# Reworking a Nanobody Surface on a Helical Target

## The starting design

The target is a DUF1878 domain-containing protein from Bacillaceae, and the chain shown may be only one domain of it. The binder is a nanobody, a single antibody domain that meets its target mainly through three loops, CDR1, CDR2 and CDR3. Every structure and every binding outcome described here is computed; none has been measured in a laboratory. Residues are numbered sequentially along each chain as shown.

Target sequence: MENKGYDTEMLAFHVRLLSQMSRADHYPFMKMILEKGLKEEEYQEVLFLLHTLHNKYEDQKEEGLLDYTSLLIHFAGMLNMKLHPDDTIEALRKEGMYVELMEEFKQIIIKDRYVETRFPVKAR

Starting design: DVQLVESGGGLVQPGGSLRLSCAASESIASINALAWYRQGPGEQRELVAVISNFDVTAYADSVKGRFTISRDNAKNMVYLLMSNLRPEDTAVYYCNRNESGPWGQGTQVTVSS

Predicted complex (target, then binder):
Amino acid sequence: MENKGYDTEMLAFHVRLLSQMSRADHYPFMKMILEKGLKEEEYQEVLFLLHTLHNKYEDQKEEGLLDYTSLLIHFAGMLNMKLHPDDTIEALRKEGMYVELMEEFKQIIIKDRYVETRFPVKAR
Amino acid sequence: DVQLVESGGGLVQPGGSLRLSCAASESIASINALAWYRQGPGEQRELVAVISNFDVTAYADSVKGRFTISRDNAKNMVYLLMSNLRPEDTAVYYCNRNESGPWGQGTQVTVSS
Repeated sequence: MENKGYDTEMLAFHVRLLSQMSRADHYPFMKMILEKGLKEEEYQEVLFLLHTLHNKYEDQKEEGLLDYTSLLIHFAGMLNMKLHPDDTIEALRKEGMYVELMEEFKQIIIKDRYVETRFPVKAR
Repeated sequence: DVQLVESGGGLVQPGGSLRLSCAASESIASINALAWYRQGPGEQRELVAVISNFDVTAYADSVKGRFTISRDNAKNMVYLLMSNLRPEDTAVYYCNRNESGPWGQGTQVTVSS
């Protein structure tokens, strides 16, 4: 049976063309989804995770909590393995998605890296 | 700030169906994700369903196969079609977006025999 669909290289080229035409610089998170090759089911799981964390953040904020480290741990632990937490946080911030929560995550990460560079954990 | 107004709630018997509507004050075409949440008596608000601006949907396990979220950008509407309703679906239902902003008053769904 002859292959009548796109081959992998042609699909990759067409994705690059569409990304360039579609103002992909305004959608850095969706660009990451495309570039890292997330399947639709995987994107569904990420979307649900983000909205779940957003809802928890809104509740914790209403309760007056100021430390959102537990949400960051949840995010990093549950985030699809194809996505890096730091890169994903930055992409979401730039795309204007979950901005308040992503800013909180960024601040926690910055503080952790500051502590790590001054008091480094012994390497294995 | 986008204002979102929920409607379509009511009293329904178990096994029944109901369609909730969420009217937006501004265009929803550029909103990256919209969702339905619910809060039962004495419970915390929980995510029910989410739809992205690419029409990708995701659902809480408790409603998969029974609820369908959709959006109509031309009408600035988000919908939640609820089927095979159960008493545990009784809650105030809210829609909101993927950013901090005001919650609407919600719409009450009551499922009782």

In the model, the nanobody sits across target helices, with one edge reaching a loop around the target's Met97 and Tyr98. CDR2 covers a largely greasy patch: the binder's Val50 lies against the target's Leu47 and His51, Phe54 meets Met30, Val56 meets Tyr43 and Gln44, and Ala58 nestles against Gln44 and Phe48. CDR3 supplies polar contacts. There the binder's Glu99 hydrogen-bonds to the backbone of the target's Tyr98 and Val99, while Ser100 hydrogen-bonds to Glu58, Lys61 and Glu100. In CDR1, Asn32 hydrogen-bonds to the backbone of the target's Glu95 and touches Met97. The framework helps too, with Arg45 forming a salt bridge to the target's Asp59.

Each variant below carries its swaps on the template, meaning the best design so far. The starting design is the first template.

## 1. Ser52 and Ser100

The first variant puts asparagine in place of Ser52 and glycine in place of Ser100. Due to these swaps, the interaction is predicted to be undermined, and the template stays as it is. In the template, Ser52 in CDR2 only grazes the target's Tyr43 and Leu47, whereas Ser100 in CDR3 hydrogen-bonds to Glu58, Lys61 and Glu100. The variant's modelled pose is too uncertain for its new contacts to be read. A likely contributor is that glycine has no side chain with which to replace the serine's hydrogen bonds, though the pair does not separate the two effects.

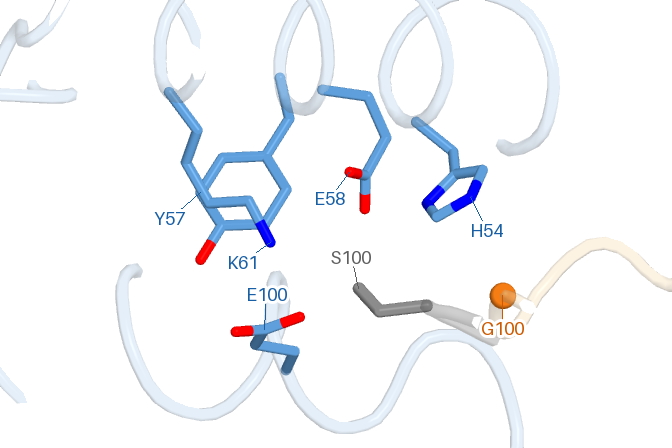
Glycine (orange) in place of the binder's Ser100 (gray), with the target's His54, Tyr57, Glu58, Lys61 and Glu100 in blue. Each close-up shows one of several predicted models, with close polar atoms joined by dashes; some don't hold up in repeat predictions, and the text doesn't count them.

## 2. Ser52 and Glu99

Here proline takes the place of Ser52 and aspartate the place of Glu99. It is this double variant whose binding is assessed, and that binding is predicted to be far weaker than the template's, which is kept. The template's Glu99 uses its side chain to hydrogen-bond to the backbone of the target's Tyr98 and Val99, and also lies against both residues. No dependable arrangement emerges for the variant. Aspartate keeps the negative charge but is shorter, so it may fail to reach the same partners; proline's share in the loss remains unknown.

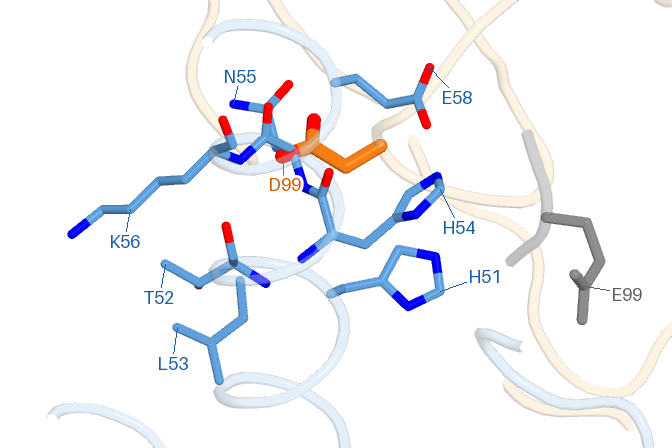
Aspartate in place of the binder's Glu99, laid onto the template's pose, near the target's His51, Thr52, Leu53, His54, Asn55, Lys56 and Glu58.

## 3. Asn32 and Asn98

This variant carries phenylalanine in place of Asn32 and leucine in place of Asn98. With both installed, the binder is expected to prove a much inferior one, so neither swap is carried forward. Asn32 hydrogen-bonds to the backbone of the target's Glu95 and touches Met97. Asn98, in CDR3, shares a backbone-to-backbone hydrogen bond with the target's Tyr98 and rests against that residue. What replaces these contacts cannot be read with confidence. Both swaps trade a polar side chain for a greasy one, which plausibly suits this mixed, partly polar edge poorly.

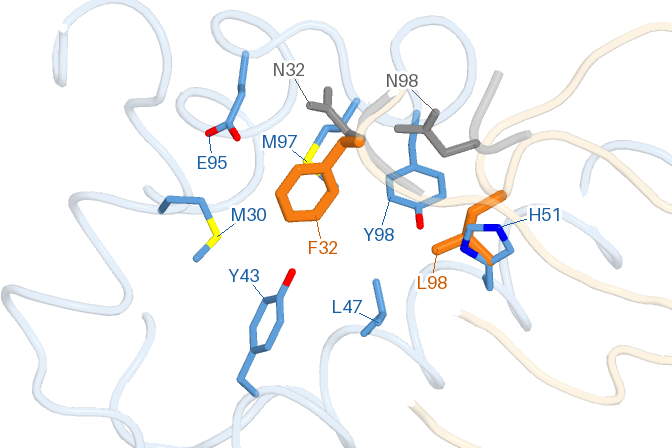
Leucine in place of the binder's Asn98 and phenylalanine in place of Asn32, laid onto the template's pose, near the target's Met30, Tyr43, Leu47, His51, Glu95, Met97 and Tyr98.

## 4. Tyr59 and Asn98

Now serine stands in place of Tyr59 and glutamine in place of Asn98. If these swaps were made, binding would probably be badly compromised, according to the prediction, and the template does not change. Tyr59, at the end of CDR2, only brushes the target's Phe48, while Asn98 bonds to and rests against Tyr98. The model gives no trustworthy view of the new contacts. Glutamine keeps the same polar group as asparagine on a longer side chain, so size may matter at position 98, but the loss of Tyr59's aromatic ring could equally be involved.

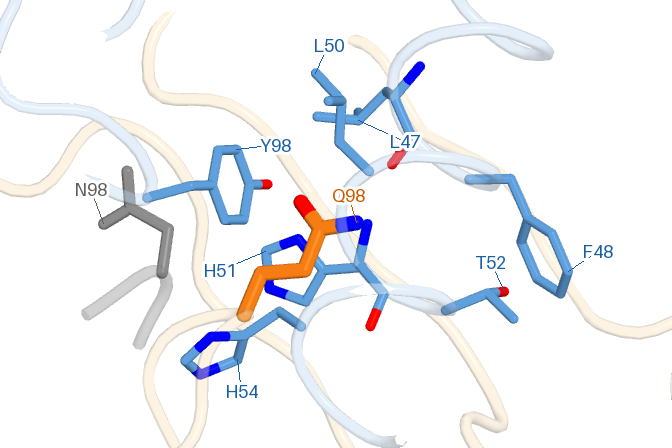
Glutamine in place of the binder's Asn98, laid onto the template's pose, near the target's Leu47, Phe48, Leu50, His51, Thr52, His54 and Tyr98.

## 5. Val56 and Ser100

The next variant has arginine in place of Val56 and glutamate in place of Ser100. Its affinity for the target is estimated to be far lower than the template's, and both original residues are retained. Val56 is a compact, greasy CDR2 residue lying against the target's Tyr43 and Gln44; Ser100 is the small hydrogen-bonding residue facing Glu58, Lys61 and Glu100. The variant's own contacts are unresolved. One inference is that both replacements are too bulky and charged for their places, with the new glutamate also bringing negative charge towards target glutamates.

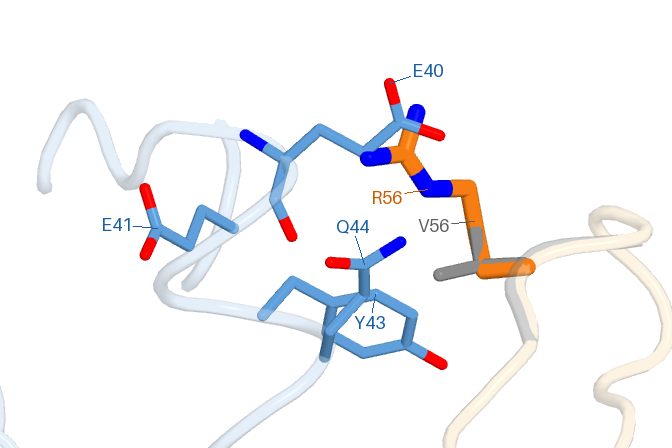
Arginine in place of the binder's Val56, laid onto the template's pose, near the target's Glu40, Glu41, Tyr43 and Gln44.

## 6. Asn32 and Phe54

Aspartate in place of Asn32 is combined with leucine in place of Phe54. Due to this pair, the interaction is predicted to be severely undermined, and the starting design is still the template. Before the swaps, Asn32 bonds to the backbone of Glu95 and touches Met97 on the target, and Phe54 covers the target's Met30. Afterwards, the placement is too doubtful to describe. Aspartate brings a negative charge close to the acidic Glu95, a plausible source of repulsion, while leucine gives up the aromatic ring at Met30. The model does not apportion the loss between them.

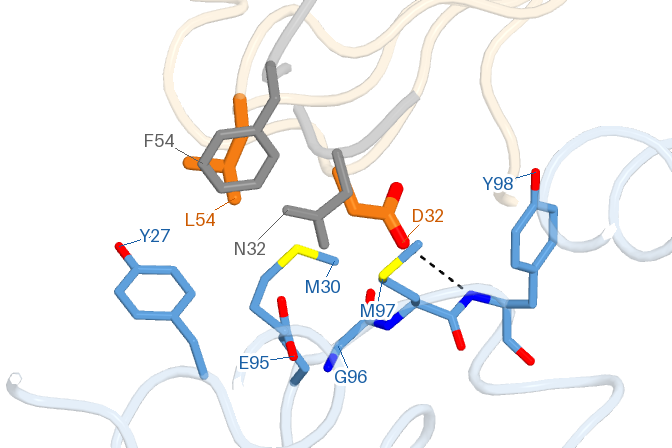
Aspartate in place of the binder's Asn32 and leucine in place of Phe54, near the target's Tyr27, Met30, Glu95, Gly96, Met97 and Tyr98.

## 7. Ser52 and Phe54

This variant places aspartate at Ser52 and tyrosine at Phe54. It is the double variant whose binding is assessed here, and that binding is predicted to be far stronger than the template's. Both swaps are carried forward, giving a new template with Asp52 and Tyr54. Where Ser52 only grazed its neighbours, Asp52 hydrogen-bonds to the target's Tyr43 and lies against Leu47. Tyr54 keeps the contact with Met30 that phenylalanine made. The new hydrogen bond is a reasonable explanation for the gain, but because the swaps arrive together, tyrosine's added hydroxyl may also contribute.

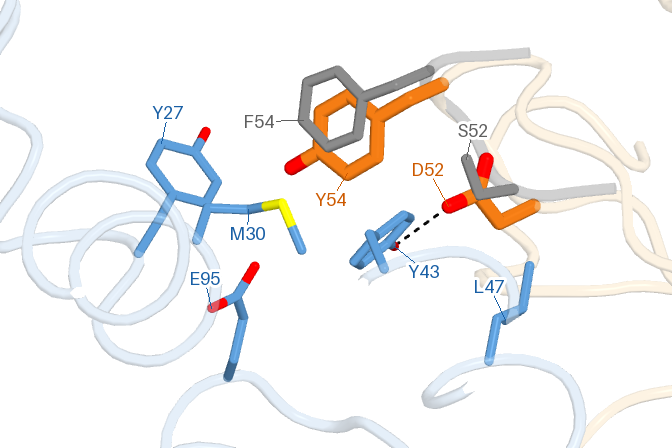
Tyrosine in place of the binder's Phe54 and aspartate in place of Ser52, near the target's Tyr27, Met30, Tyr43, Leu47 and Glu95.

## 8. Ala33 and Thr57

On the new template, histidine replaces Ala33 and alanine replaces Thr57. With these swaps installed, the binder is expected to prove far inferior, and the template stands. Ala33, in CDR1, barely meets the target's His51 and Tyr98, whereas His33 spreads over Leu47, Met97 and Tyr98. Position 57 still hydrogen-bonds to Gln44, since the binder's backbone makes that bond. Elsewhere, however, Asn32 loses Met97, Arg45 loses its backbone bond to Asn55, and Ser100 loses Lys61. The larger histidine may displace its surroundings, costing more than its own contacts return.

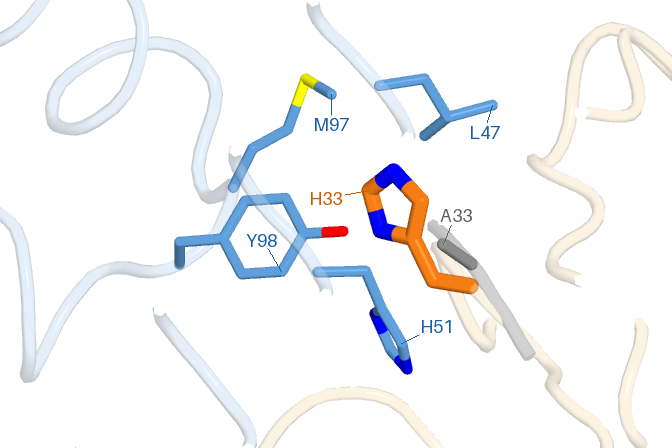
Histidine in place of the binder's Ala33, near the target's Leu47, His51, Met97 and Tyr98.

## 9. Ala33 and Glu99

Histidine again replaces Ala33, this time with serine in place of Glu99. If these swaps were made, binding would probably be compromised, so the prediction leaves the template unchanged. His33 now hydrogen-bonds to the target's Tyr98 and also touches Leu47 and His51. Ser99, in contrast, merely skims His54, and the template's side-chain hydrogen bonds from Glu99 to the backbone of Tyr98 and Val99 are gone. Serine is shorter than glutamate and uncharged, and the contacts lost with it probably outweigh those histidine adds.

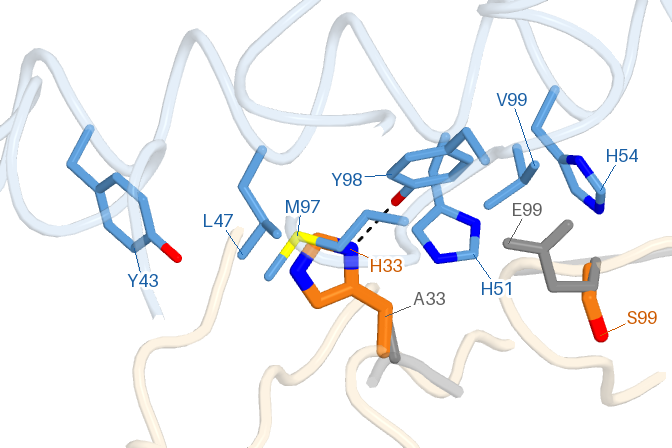
Histidine in place of the binder's Ala33 and serine in place of Glu99, near the target's Tyr43, Leu47, His51, His54, Met97, Tyr98 and Val99.

## 10. Asp52 and Asn98

Tryptophan in place of Asp52 is paired with tyrosine in place of Asn98. The variant's affinity for the target is estimated to be far lower than the template's, and Asp52 and Asn98 both remain. The template's Asp52 hydrogen-bonds to the target's Tyr43 and sits against Leu47; its Asn98 rests against the target's Tyr98. The variant offers no reliable contacts to compare. Tryptophan is much larger than aspartate and lacks its charge, so losing the bond to Tyr43 is a plausible part of the cost, alongside whatever the bulky tyrosine does.

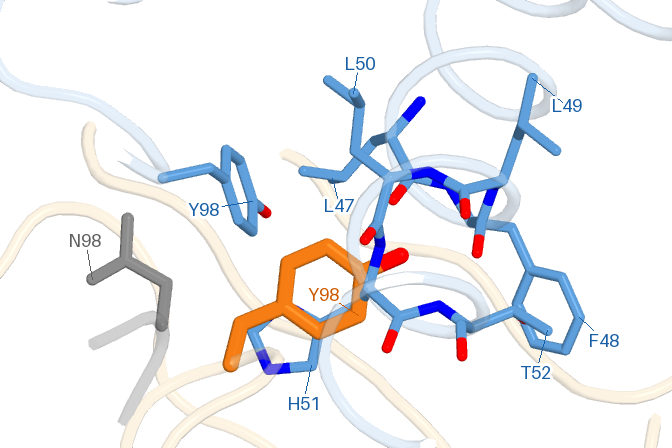
Tyrosine in place of the binder's Asn98, laid onto the template's pose, near the target's Leu47, Phe48, Leu49, Leu50, His51, Thr52 and Tyr98.

## 11. Val56 and Ala58

This variant carries alanine in place of Val56 and threonine in place of Ala58. Due to these swaps, the interaction is predicted to be heavily undermined, and the template is kept. Both positions belong to the greasy side of CDR2: Val56 lies against the target's Tyr43, and Ala58 against Gln44 and Phe48. The replacement contacts cannot be made out. Alanine offers less surface than valine, while threonine is larger and more polar than alanine, so the fit may suffer at either position or at both.

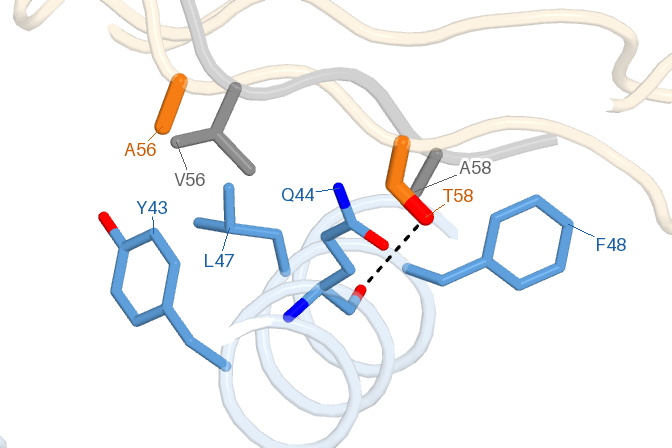
Threonine in place of the binder's Ala58 and alanine in place of Val56, near the target's Tyr43, Gln44, Leu47 and Phe48.

## 12. Tyr54 and Asn98

Phenylalanine returns in place of Tyr54, together with serine in place of Asn98. It is this variant whose binding is assessed, and that binding is predicted to be weaker than the template's, which keeps Tyr54 and Asn98. Phe54 still covers the target's Met30. Ser98 still touches Tyr98, and its backbone even gains a hydrogen bond to His54. The listed contacts therefore do not explain the decline. Loss of the tyrosine hydroxyl is one possible factor, but the swap at position 98 prevents a firm assignment.

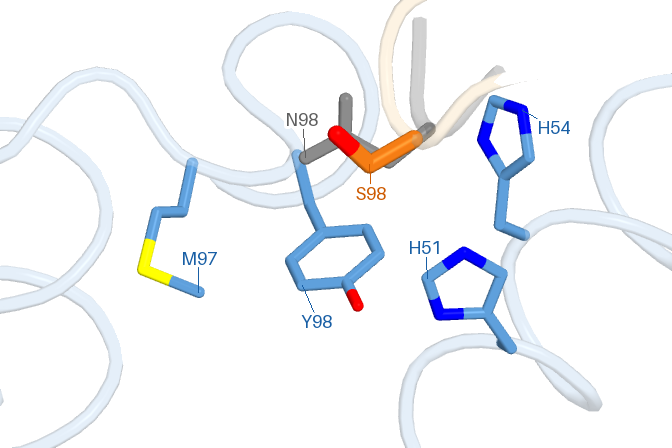
Serine in place of the binder's Asn98, near the target's His51, His54, Met97 and Tyr98.

## 13. Ala58 and Arg97

Here proline takes the place of Ala58 and asparagine the place of Arg97. With both installed, the binder is expected to prove a roughly equivalent one, and the template is retained. Pro58 keeps the contacts with the target's Gln44 and Phe48 and adds Leu47. The backbone at position 97 still hydrogen-bonds to His54, whichever side chain is present. Ala33 gains a contact with His51, but Thr57 loses its backbone bond to Gln44. These modest gains and losses may simply offset one another.

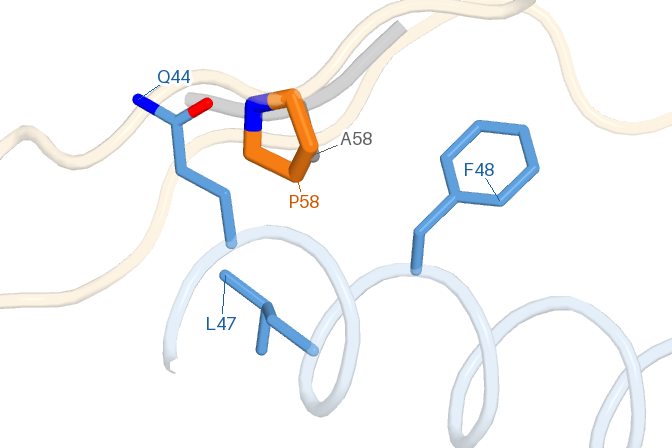
Proline in place of the binder's Ala58, near the target's Gln44, Leu47 and Phe48.

## 14. Asp52 and Ser100

Leucine in place of Asp52 joins arginine in place of Ser100. If these swaps were made, binding would probably be badly compromised, so the model favors keeping the template. Asp52 supplies the hydrogen bond to the target's Tyr43, and Ser100 those to Glu58, Lys61 and Glu100. The new complex is not defined well enough to show their replacements. Leucine cannot hydrogen-bond through its side chain. Arginine's positive charge might seem welcome beside target glutamates, so its size is the likelier problem at position 100.

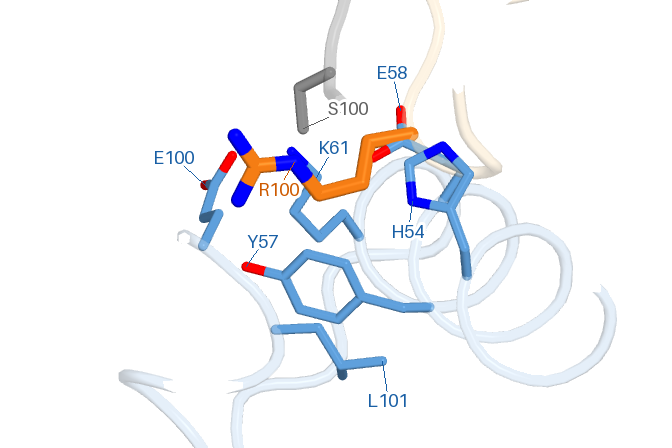
Arginine in place of the binder's Ser100, laid onto the template's pose, near the target's His54, Tyr57, Glu58, Lys61, Glu100 and Leu101.

## 15. Asn32 and Arg97

The next pair is serine in place of Asn32 and leucine in place of Arg97. This variant's affinity is estimated to be far lower than the template's, and neither swap is adopted. In the current template, Asn32 lies against the target's Met97; Ser32 makes only marginal contact with Gly96 and Met97. The backbone bond from position 97 to His54 survives, and Asn98 gains a backbone bond to the same histidine. Serine's smaller size may account for the weaker contact in CDR1, but the contacts do not fully explain so large a drop.

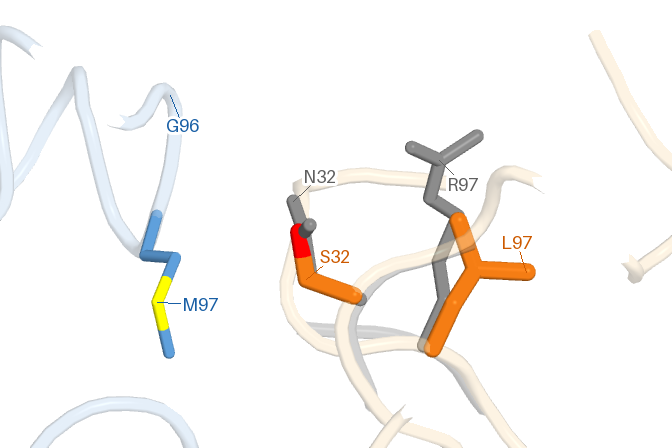
Serine in place of the binder's Asn32 and leucine in place of Arg97, near the target's Gly96 and Met97.

## 16. Val56 and Glu99

Arginine in place of Val56 appears again, now with leucine in place of Glu99. Due to these swaps, the interaction is predicted to be strongly undermined, and the template does not move. Val56 gives up its place against the target's Tyr43, and Glu99 its side-chain bonds to the backbone of Tyr98 and Val99. Nothing dependable can be said about what forms instead. Leucine's greasy side chain cannot make those hydrogen bonds, a probable cost, while arginine is again long and charged where valine is compact and greasy.

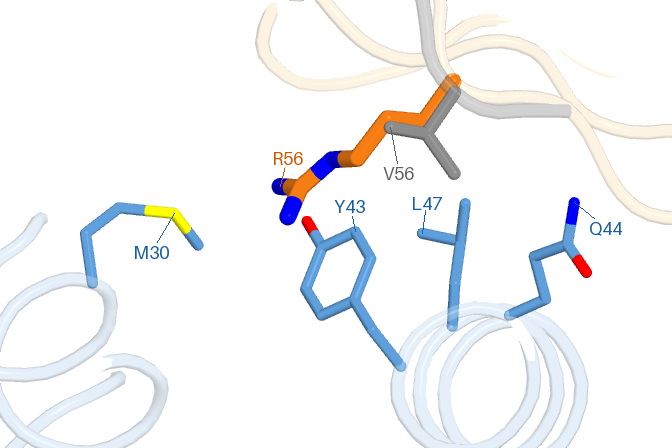
Arginine in place of the binder's Val56, laid onto the template's pose, near the target's Met30, Tyr43, Gln44 and Leu47.

## 17. Asn32 and Asn98

This variant has lysine in place of Asn32 and aspartate in place of Asn98. It is this pair whose binding is assessed, and that binding is predicted to be stronger than the template's. Both swaps are carried forward, joining Asp52 and Tyr54. Lys32 still touches the target's Met97, and Asp98 still rests against Tyr98. Nearby, Glu99 adds a hydrogen bond to the backbone of Glu100, although its negative charge also lies close to that residue's own. Lysine's positive charge may suit the surroundings of the acidic Glu95, but no salt bridge is modelled, and the two swaps cannot be credited separately.

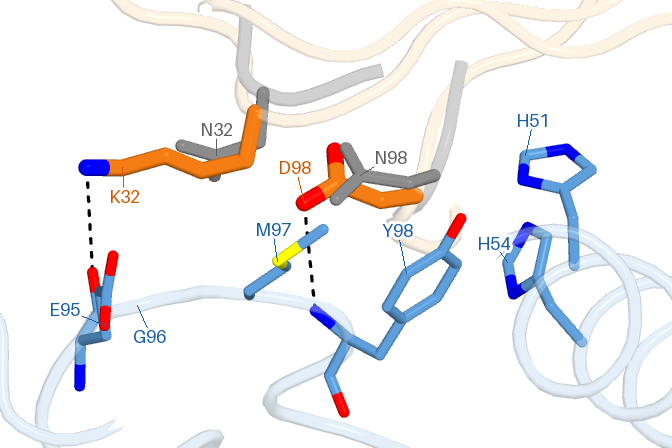
Aspartate in place of the binder's Asn98 and lysine in place of Asn32, near the target's His51, His54, Glu95, Gly96, Met97 and Tyr98.

## 18. Asp52 and Glu99

On the updated template, tryptophan replaces Asp52 and glutamine replaces Glu99. With these installed, the binder is expected to prove far inferior, so both acids stay. Asp52 hydrogen-bonds to the target's Tyr43 and touches Leu47, while Glu99 bonds to the backbone of Tyr98, Val99 and Glu100. The variant's pose is too uncertain to reveal the new contacts. Glutamine is close to glutamate in size and remains polar, so the bulky, uncharged tryptophan may be the greater burden, though this pair cannot prove it.

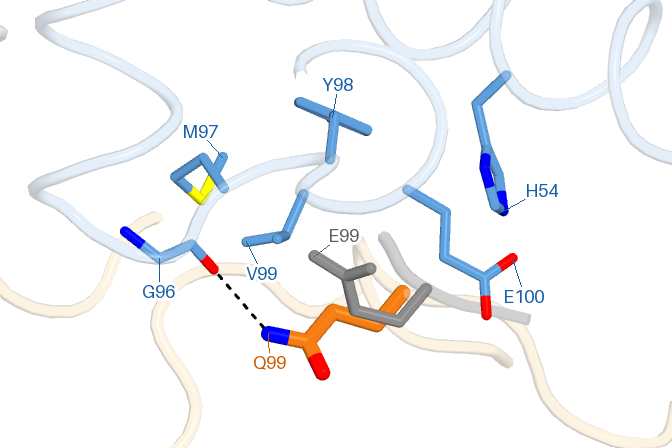
Glutamine in place of the binder's Glu99, near the target's His54, Gly96, Met97, Tyr98, Val99 and Glu100.

## 19. Thr57 and Asn96

Isoleucine in place of Thr57 is combined with histidine in place of Asn96. If these swaps were made, binding would probably be badly compromised, and the template is again retained. Thr57 hydrogen-bonds to the target's Gln44 through its backbone; Asn96, in CDR3, hydrogen-bonds to His51 and Asn55. No clear replacement contacts can be identified. Histidine is larger than asparagine and may not preserve that polar pairing, while isoleucine is greasier than threonine. Which swap matters more is left open.

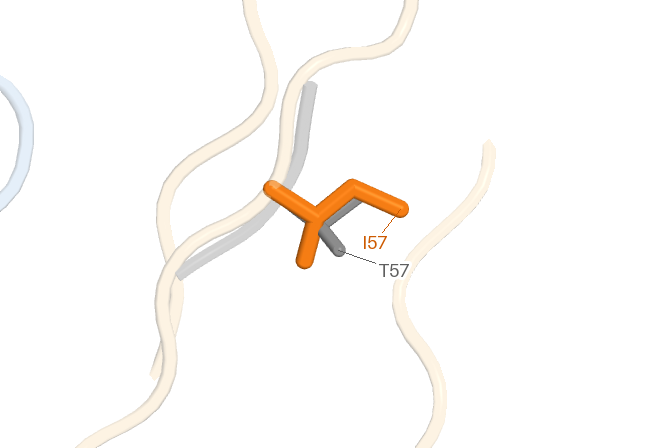
Isoleucine in place of the binder's Thr57, laid onto the template's pose, with no target residue close enough to be drawn.

## The final design

The best design overall is the template formed at variant 17. It differs from the starting design by Lys32, Asp52, Tyr54 and Asp98, and is predicted to bind far better than that start.

Final design: DVQLVESGGGLVQPGGSLRLSCAASESIASIKALAWYRQGPGEQRELVAVIDNYDVTAYADSVKGRFTISRDNAKNMVYLLMSNLRPEDTAVYYCNRDESGPWGQGTQVTVSS

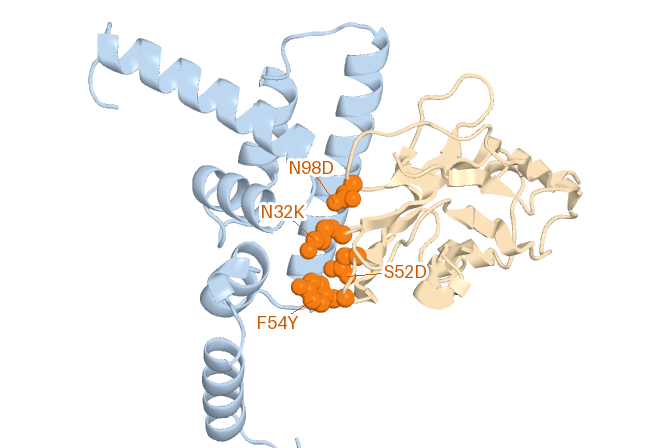
The whole final complex, with the target in pale blue, the binder in pale orange and the side chains that differ from the starting design as orange spheres.

## What this target wants from a binder

The predictions favor a binder that combines a compact, greasy CDR2 surface with well-placed polar groups. Around the target's Tyr43, Gln44, Leu47 and Phe48, they favor valine at 56 and a small residue at 58. Arginine at 56 appears in two strongly weakened variants with different partners, and alanine there fares no better in its own pair. Proline at 58 is tolerated alongside asparagine at 97, whereas threonine at 58 appears only in a losing pair.

Position 52 favors aspartate, which can hydrogen-bond to the target's Tyr43. Tryptophan and leucine there are best avoided, as every pair containing them is predicted to be far weaker. At 54, an aromatic side chain suits Met30, with tyrosine the favored choice, although its benefit over phenylalanine is never isolated.

In CDR3, the predictions favor keeping Glu99 for its bonds to the target's backbone, Ser100 as a small hydrogen-bonding residue, and Asn96 for His51 and Asn55. Every pair that alters one of them is predicted to lose. Lysine at 32 and aspartate at 98 are favored together, while their separate contributions remain unknown. Histidine at 33 is a caution: it gains contacts of its own, yet both pairs containing it are predicted to weaken binding.

Arg45, with its salt bridge to Asp59, and Leu47, against Phe48 and His51, complete the modelled interface from the framework. Neither is varied here, so their importance is inferred from contacts alone. The broader lesson is to judge a swap by what the whole interface keeps, and not only by what the new side chain touches.